The starting design was a 93-residue minibinder modelled against a bacterial anti-sigma factor antagonist, with its first and third helices supplying most of the contacts. No experiment stands behind the structures or binding outcomes described here; all are computed predictions.

Target sequence: MSLSIHIDPLEDHWVLKLDGGLDYSECASFRMTVDRVLRDAPPSTIIDLTGVDYLDSSGLGLLLSLSKEYGATGGRLVLVTNEVVDNILELTRLSSIFSTAPGVEEARQMLADTARL

Starting design: NSKGKDIEVEITINGKTKSFSSKDDPDKVLDDALALIEEGVESGASDEDIEKAFQKAHEKAEAEAKEIETENARNFIFVIGGAIAKFELRISN

The two are predicted to dock like this:
């Protein structure tokens, strides 16, 4: 399967919209895109996973690694999730590790709220 | 025929072996997997050995799941994979 990544570079954050499957074979492509984002973008990023219909442990591990990298730079990473992704995060007990939102607008609000803390 | 619809794997780390089954509650499977990882770390197992042991079990579970198309099998794979992911996040180089 394939993964499509669309980048929307906004003023205070970038939004990365993923469509398809994030599995072992797609991790290299996704990592290259995120490395570019970490170098070029504002310190906050929203990854929109609403179009993701498949996620395996390799993809999940990459998302975890990215969350740690953003925290280390003083930035934020928010995942916009669907039922598939939410169920995986619940099964693996990773919901509390990630900042998650049901939509991009809610994710933007979370970025604004955290900036005040 | 239908009795073979569950995934069974064993994981051995530093001489300690634990069995995992897709018949079990996903929460119990995750608890046991994480505990085995912690016991391995505490007993001095290398990060590489722990990762390899769990990755091997995950690959075996994925191979078996190709013939078992149940929600329990799918959940089992994600839980084992989730334990690997949590361990990889814990490791820093």
């Amino acid at each position: 399967m394939s993964l499509s990544i669309h980048i929307d570079p906004l003023e205070d954050h970038w939004v990365l919209k993923l469509d398809g499957g994030l599995d072992y074979s797609e991790c290299a492509s996704f990592r290259m895109t995120v490395d570019r984002v970490l170098r070029d973008a504002p310190p906050s990023t929203i990854i929109d996973l609403t179009g993701v219909d498949y996620l395996d442990s390799s993809g999940l591990g990459l998302l975890l690694s990215l969350s740690k990298e953003y925290g280390a730079t003083g930035g934020r990473l928010v995942l916009v999730t669907n039922e598939v992704v939410d169920n995986i995060l619940e099964l693996t007990r990773l919901s509390s590790i990630f900042s998650t939102a049901p939509g991009v607008e809610e994710a933007r609000q979370m970025l604004a709220d955290t900036a005040r803390l | 025929n239908s009795k073979g619809k569950d995934i069974e794997v064993e994981i051995t780390i530093n001489g300690k072996t634990k069995s995992f089954s897709s018949k079990d509650d996903p929460d119990k499977v995750l608890d046991d997997a994480l505990a085995l990882i912690e016991e391995g770390v505490e007993s001095g197992a290398s990060d590489e050995d722990i990762e390899k042991a769990f990755q091997k079990a995950h690959e075996k579970a994925e191979a078996e799941a190709k013939e078992i198309e149940t929600e329990n099998a799918r959940n089992f794979i994600f839980v084992i994979g989730g334990a690997i992911a949590k361990f990889e996040l814990r490791i820093s180089n």

On the binder's third helix, Asn75, Phe78, Val79, Ala85, Lys86 and Leu89 lay against a largely hydrophobic patch that included the target's Leu60, Leu64, Ile88, Leu91 and Leu94. On its first helix, Asp27 and Asp31 formed salt bridges with the target's Arg93, while Leu30 rested against that arginine and neighbouring Thr92. Glu62, on the second helix, sat near the like charge of the target's Asp56.

## Variant 1: A35D and I77A

Together, A35D in the first helix and I77A in the third were predicted to improve binding. Neither original residue had a steady target contact; afterwards Asp35 still had none, and Ala77 only grazed the target's Ser57. Elsewhere, the binder's Glu62 gained hydrogen bonds to the target's Ser57 and Ser58 backbone, which may explain the benefit. This became the working design.

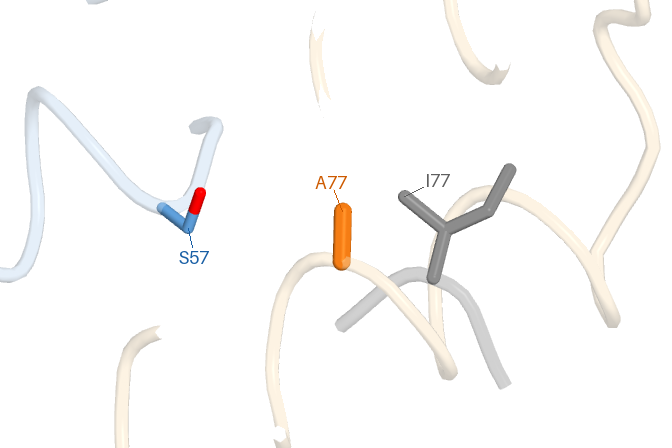
I77A near the target's Ser57, with the old side chain gray, the new one orange and target residues blue. Here and below, any dashes link polar atoms that lie close in one sampled model; a bond that most other predictions lack is treated as absent in the text.

## Variant 2: D27W and K86Y

The pair D27W and K86Y was predicted to impair binding. Asp27 had held the target's Arg93 through a salt bridge and a backbone hydrogen bond, and Lys86 had bonded to that arginine's backbone. Bulky rings may have suited these polar sites poorly, but the variant could not be placed reliably, and it was dropped.

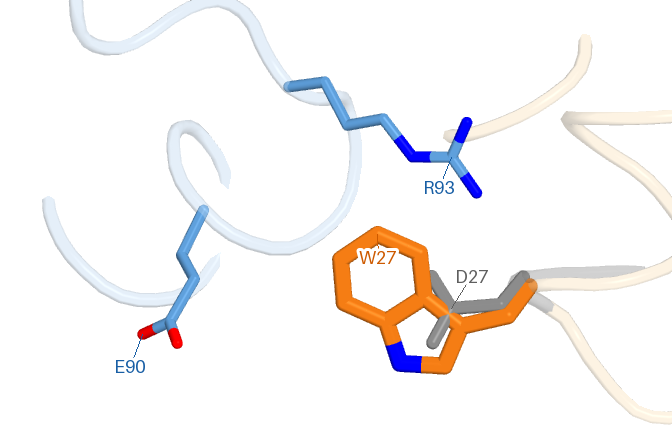
D27W laid onto the earlier design's pose, with the target's Glu90 and Arg93.

## Variant 3: D27Y and L34V

Combining D27Y with L34V in the first helix also impaired predicted binding. Tyrosine lacks the charge with which Asp27 met the target's Arg93, and valine shortened a side chain that had only brushed the same residue. With no trustworthy model of the complex, the cause stayed open, and neither change was kept.

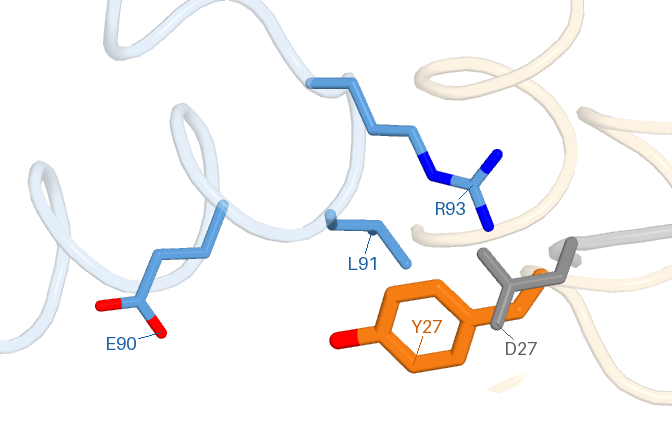
D27Y beside the target's Glu90, Leu91 and Arg93.

## Variant 4: L30E and N75S

With L30E and N75S, predicted binding fell sharply. Leu30 had leaned on the target's Thr92 and Arg93, and Asn75 on its Leu91. Burying a charge in place of leucine could be costly, as could shrinking the asparagine, but no dependable pose emerged to show either. The pair was discarded.

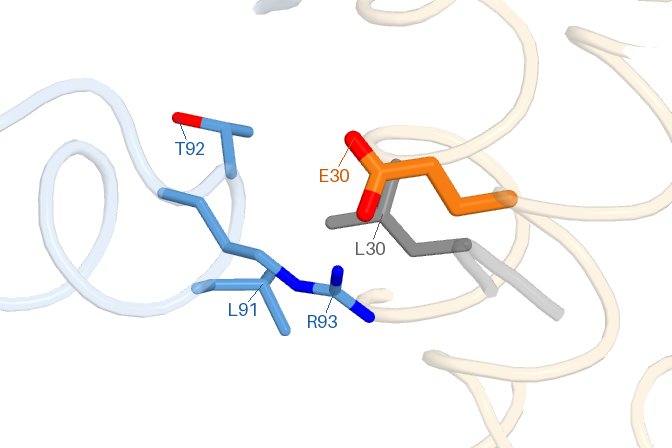
L30E with the target's Leu91, Thr92 and Arg93.

## Variant 5: D31R and N75D

D31R and N75D were predicted to impair binding severely. The first turned a salt-bridge partner of the target's Arg93 into a like charge, and the second put an acid where Asn75 had touched the target's nonpolar Leu91. Both are plausible liabilities, though the variant's placement was uncertain. The working design stood.

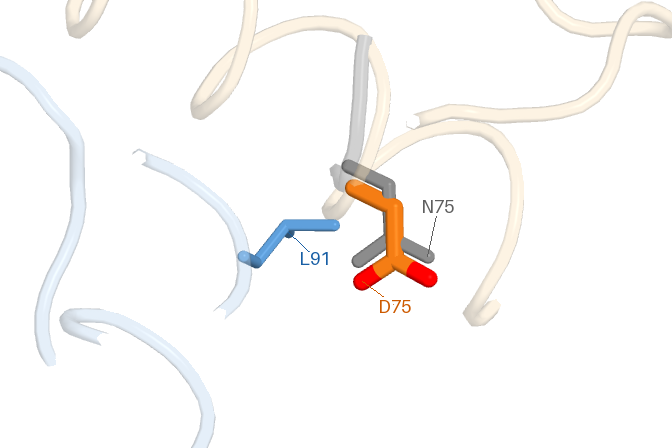
N75D next to the target's Leu91.

## Variant 6: F78A

On its own, F78A was predicted to impair binding. This third-helix ring had covered the target's Leu55, Asp56, Ser57, Leu60, Ile88 and Leu91, whereas alanine just reached its Thr92. The binder's Glu62 also lost its bond to the target's Ser58 backbone. A methyl group seemed too small to fill this site, so phenylalanine stayed.

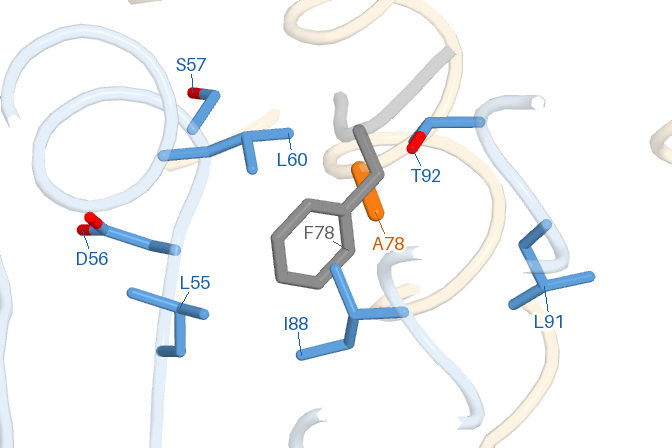
F78A among target residues including Leu55, Leu60, Ile88, Leu91 and Thr92.

## Variant 7: K86H

The single change K86H, in the third helix, was predicted to improve binding. Lysine had offered a hydrogen bond to the target's Arg93 backbone. Histidine bonded to the backbone of both Thr92 and Arg93 on the target, and also nestled against its Arg93 and Leu94. A compact polar ring can bond and pack at once, which probably suited this spot. His86 joined the working design.

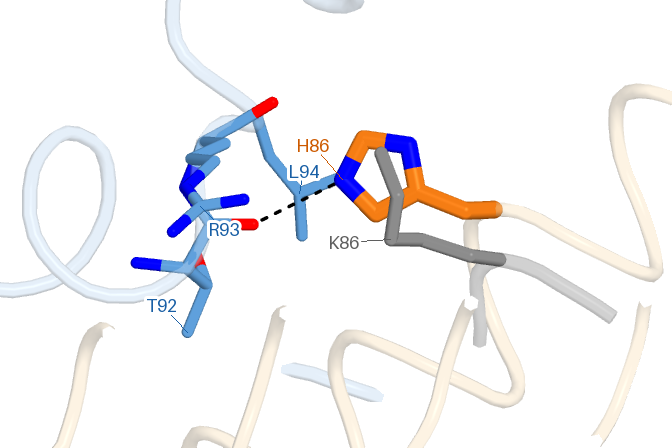
K86H against the target's Thr92, Arg93 and Leu94.

## Variant 8: F78Q and H86Y

Making F78Q and H86Y together greatly impaired predicted binding. Glutamine put a polar amide where Phe78 had met the target's Leu60, Ile88 and Leu91, and tyrosine replaced the histidine bonded to the target's backbone. Either could have done the damage, and the modelled complex was too uncertain to tell. Both were set aside.

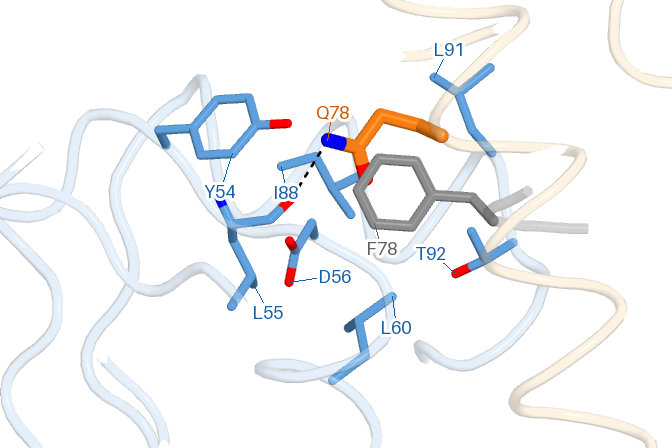
F78Q surrounded by target residues including Leu60, Ile88 and Leu91.

## Variant 9: D27W and L34W

Two tryptophans, D27W and L34W, were predicted to impair binding substantially. Trp27 lay against the target's Glu90 and Arg93, but the salt bridge and backbone hydrogen bond to the arginine were gone. Trp34 lost even leucine's faint touch on that residue. Added bulk apparently did not make up for the polar contacts, and the variant was dropped.

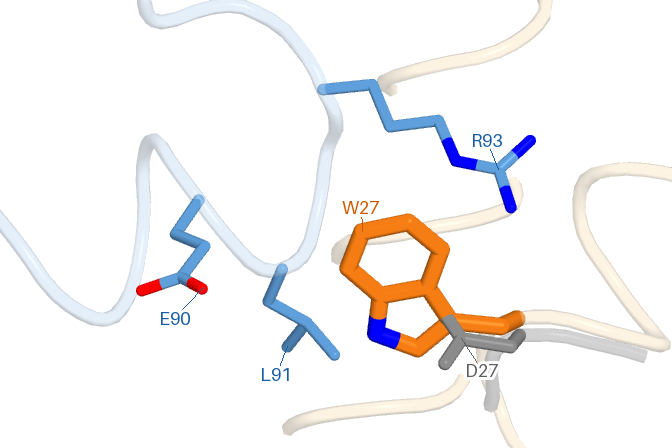
D27W with the target's Glu90, Leu91 and Arg93.

## Variant 10: H58Q and A77H

H58Q in the second helix and A77H in the third brought a large predicted loss of binding. His58 had hydrogen-bonded to the target's Ser57, which Ala77 lightly touched. Altering that bond or crowding the serine might be responsible, but no reliable pose was found. The working design was unchanged.

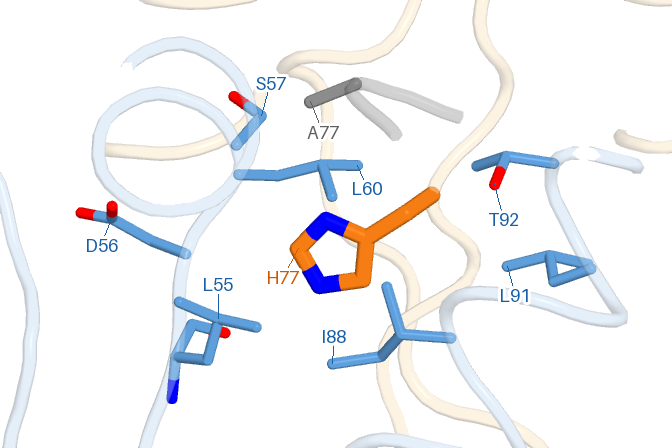
A77H laid onto the earlier design's pose, near target residues including Asp56, Ser57 and Leu60.

## Variant 11: E67P

E67P alone was predicted to impair binding heavily. Glu67, in the second helix, had no steady contact with the target, and the variant could not be positioned with confidence. Proline can distort a helix, but the contacts offered no explanation, and the change was not kept.

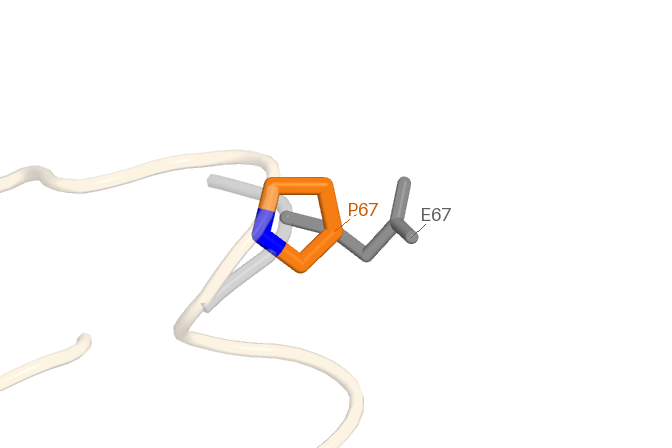
E67P laid onto the earlier design's pose, with no target residue close enough to draw.

## Variant 12: A65E

A65E left predicted binding about the same. Neither alanine nor glutamate at this second-helix position engaged the target steadily, so the new charge presumably had little to act on. Alanine remained.

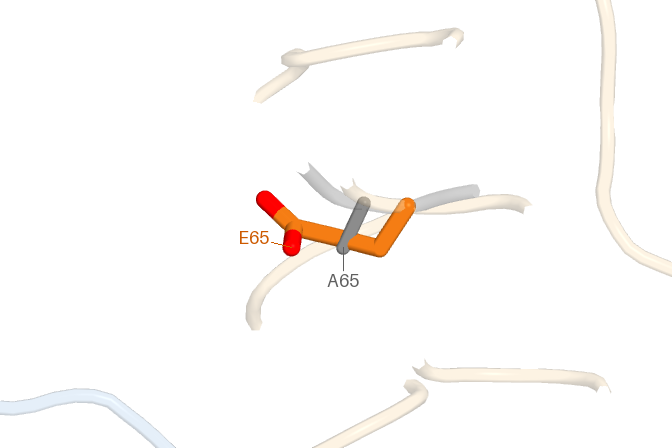
A65E, with no target residue near enough to be shown.

## Variant 13: A85I and H86Y

The neighbouring changes A85I and H86Y were predicted to impair binding greatly. Ala85 had touched the target's Leu64 and Leu94; isoleucine kept Leu94 but traded Leu64 for Ser57 and Leu60. Tyr86 retained the bond to the target's Arg93 backbone, while losing the Thr92 bond and the Leu94 contact.

The binder's Glu62 and Phe78 both lost hold of the target's Ser57, and Phe78 also left its Leu91. The larger pair may have shifted the whole helix, and was rejected.

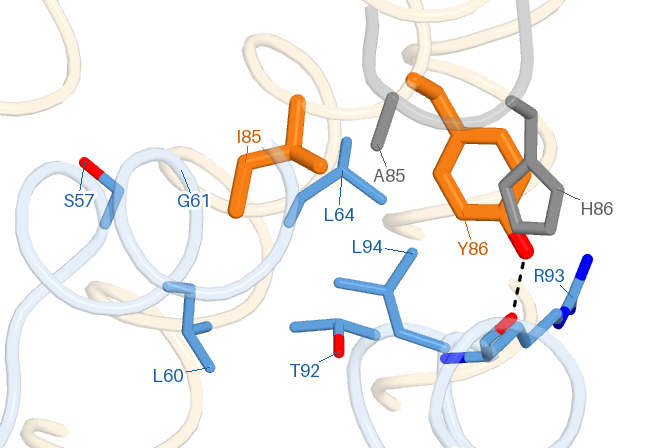
H86Y and A85I with target residues including Ser57, Leu60, Leu64, Thr92, Arg93 and Leu94.

## Variant 14: N75T and F78L

Predicted binding hardly moved with N75T and F78L. Threonine touched the target's Leu91 as asparagine had. Leu78 kept the target's Asp56, Ser57 and Ile88 but not its Leu60 or Leu91, and the binder's Val79 also parted from Leu91. Leucine perhaps supplied enough nonpolar bulk, but the pair was not carried forward.

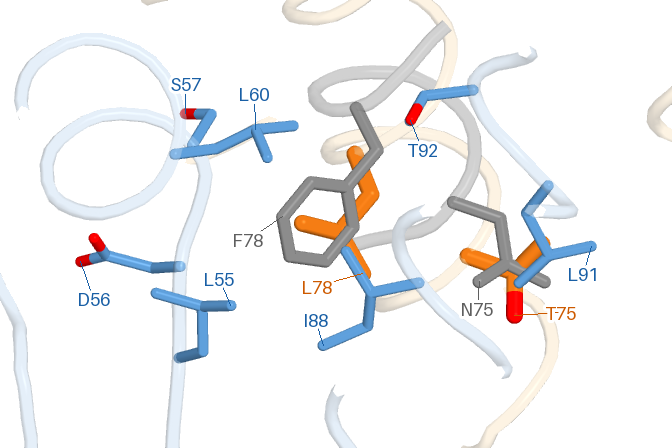
F78L and N75T near target residues including Asp56, Ser57, Ile88 and Leu91.

## Variant 15: K66S and F78L

When K66S accompanied F78L, binding was predicted to improve. Lys66, in the second helix, had skimmed the target's Tyr24, and serine made no steady contact. Leu78 met the target's Asp56, Ile88 and Leu91, giving up phenylalanine's contacts with Ser57 and Leu60. These contacts did not explain the gain, and neither change could be credited alone. Both entered the working design.

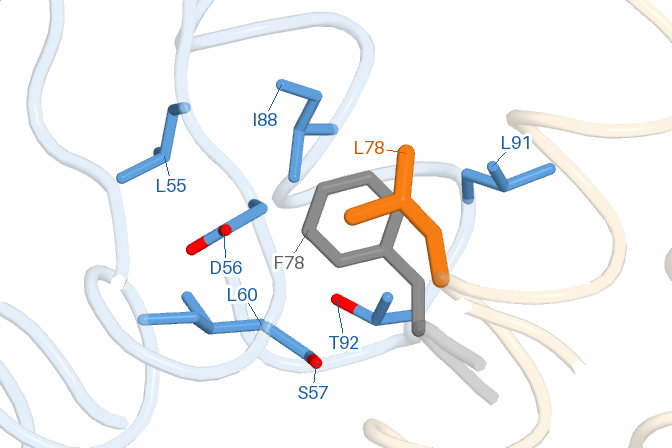
F78L among target residues including Asp56, Leu60, Ile88 and Leu91.

## Variant 16: D27E and G82A

D27E and G82A were jointly predicted to improve binding. Glu27 kept the backbone hydrogen bond to the target's Arg93 but not the salt bridge, so that bridge appeared dispensable here. In the third helix, Ala82 pressed against the target's Thr92, which glycine had scarcely reached; alanine also generally steadies a helix.

Elsewhere, the binder's Arg74 gained contact with the target's Asp56, Leu78 exchanged the target's Leu91 for Leu60, and Leu89 lost the target's Leu64. A closer fit at Thr92 may have helped, and both changes were retained.

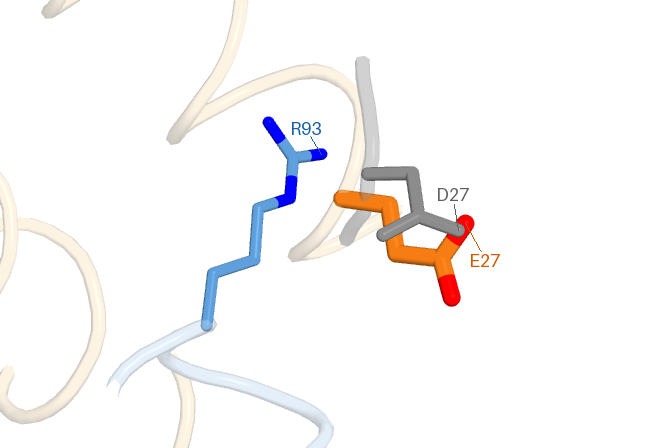
D27E beside the target's Arg93.

## Variant 17: A33L and E67P

A33L in the first helix and E67P in the second made little difference to predicted binding. Neither position held a steady target contact before or after. Proline had been costly in variant 11, so its effect seemed to depend on the surrounding sequence, for reasons the contacts did not reveal. Neither change was adopted.

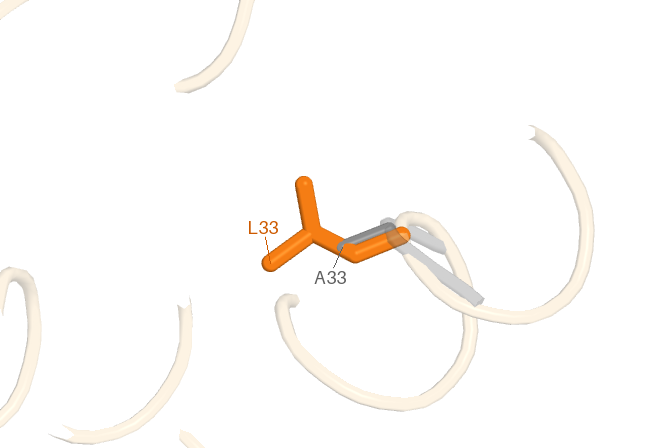
A33L, with no target residue within drawing range.

## The final design

The best design was variant 16, carrying D27E, A35D, K66S, I77A, F78L, G82A and K86H. It was predicted to bind far better than the start, with a confidently modelled interface.

Final design: NSKGKDIEVEITINGKTKSFSSKDDPEKVLDDALDLIEEGVESGASDEDIEKAFQKAHEKAEAEASEIETENARNFALVIGAAIAHFELRISN

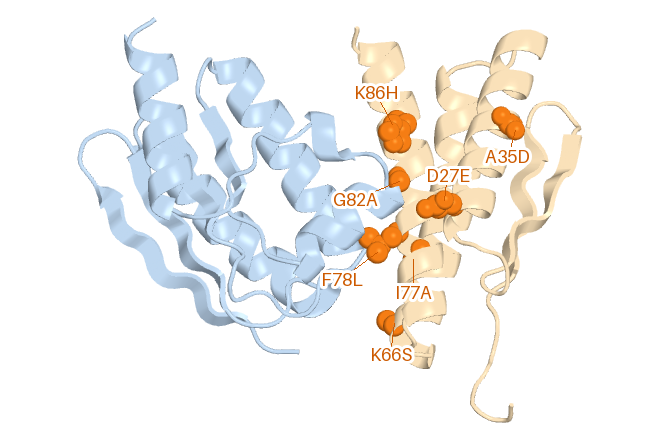
The whole final complex, with the target pale blue, the binder pale orange and side chains that differ from the start as orange spheres.

## What this target wants

The predictions favored a helix laid along the target's hydrophobic patch. Binder position 78 needed a sizeable nonpolar side chain, leucine or phenylalanine, near the target's Leu60 and Ile88. In the final model, small alanines at 82 and 85 met the target's Thr92 and Leu94, while Pro26, Asn75 and Val79 covered its Leu91, and Leu89 reached its Ile97.

Polar anchors flanked this packing. Histidine was favored at binder position 86, bonding to the target's Thr92 and Arg93 backbone. The best designs surrounded that arginine with acids at binder positions 27 and 31 and leucine at 30, and held the target's Ser57 with the binder's His58 and Glu62.

The predictions disfavored alanine at 78 most directly. Variants with large aromatics at 27, tyrosine at 86, glutamine at 78, a charge at 30 or a reversed charge at 31 also fared poorly, though each carried a second change that may share the blame.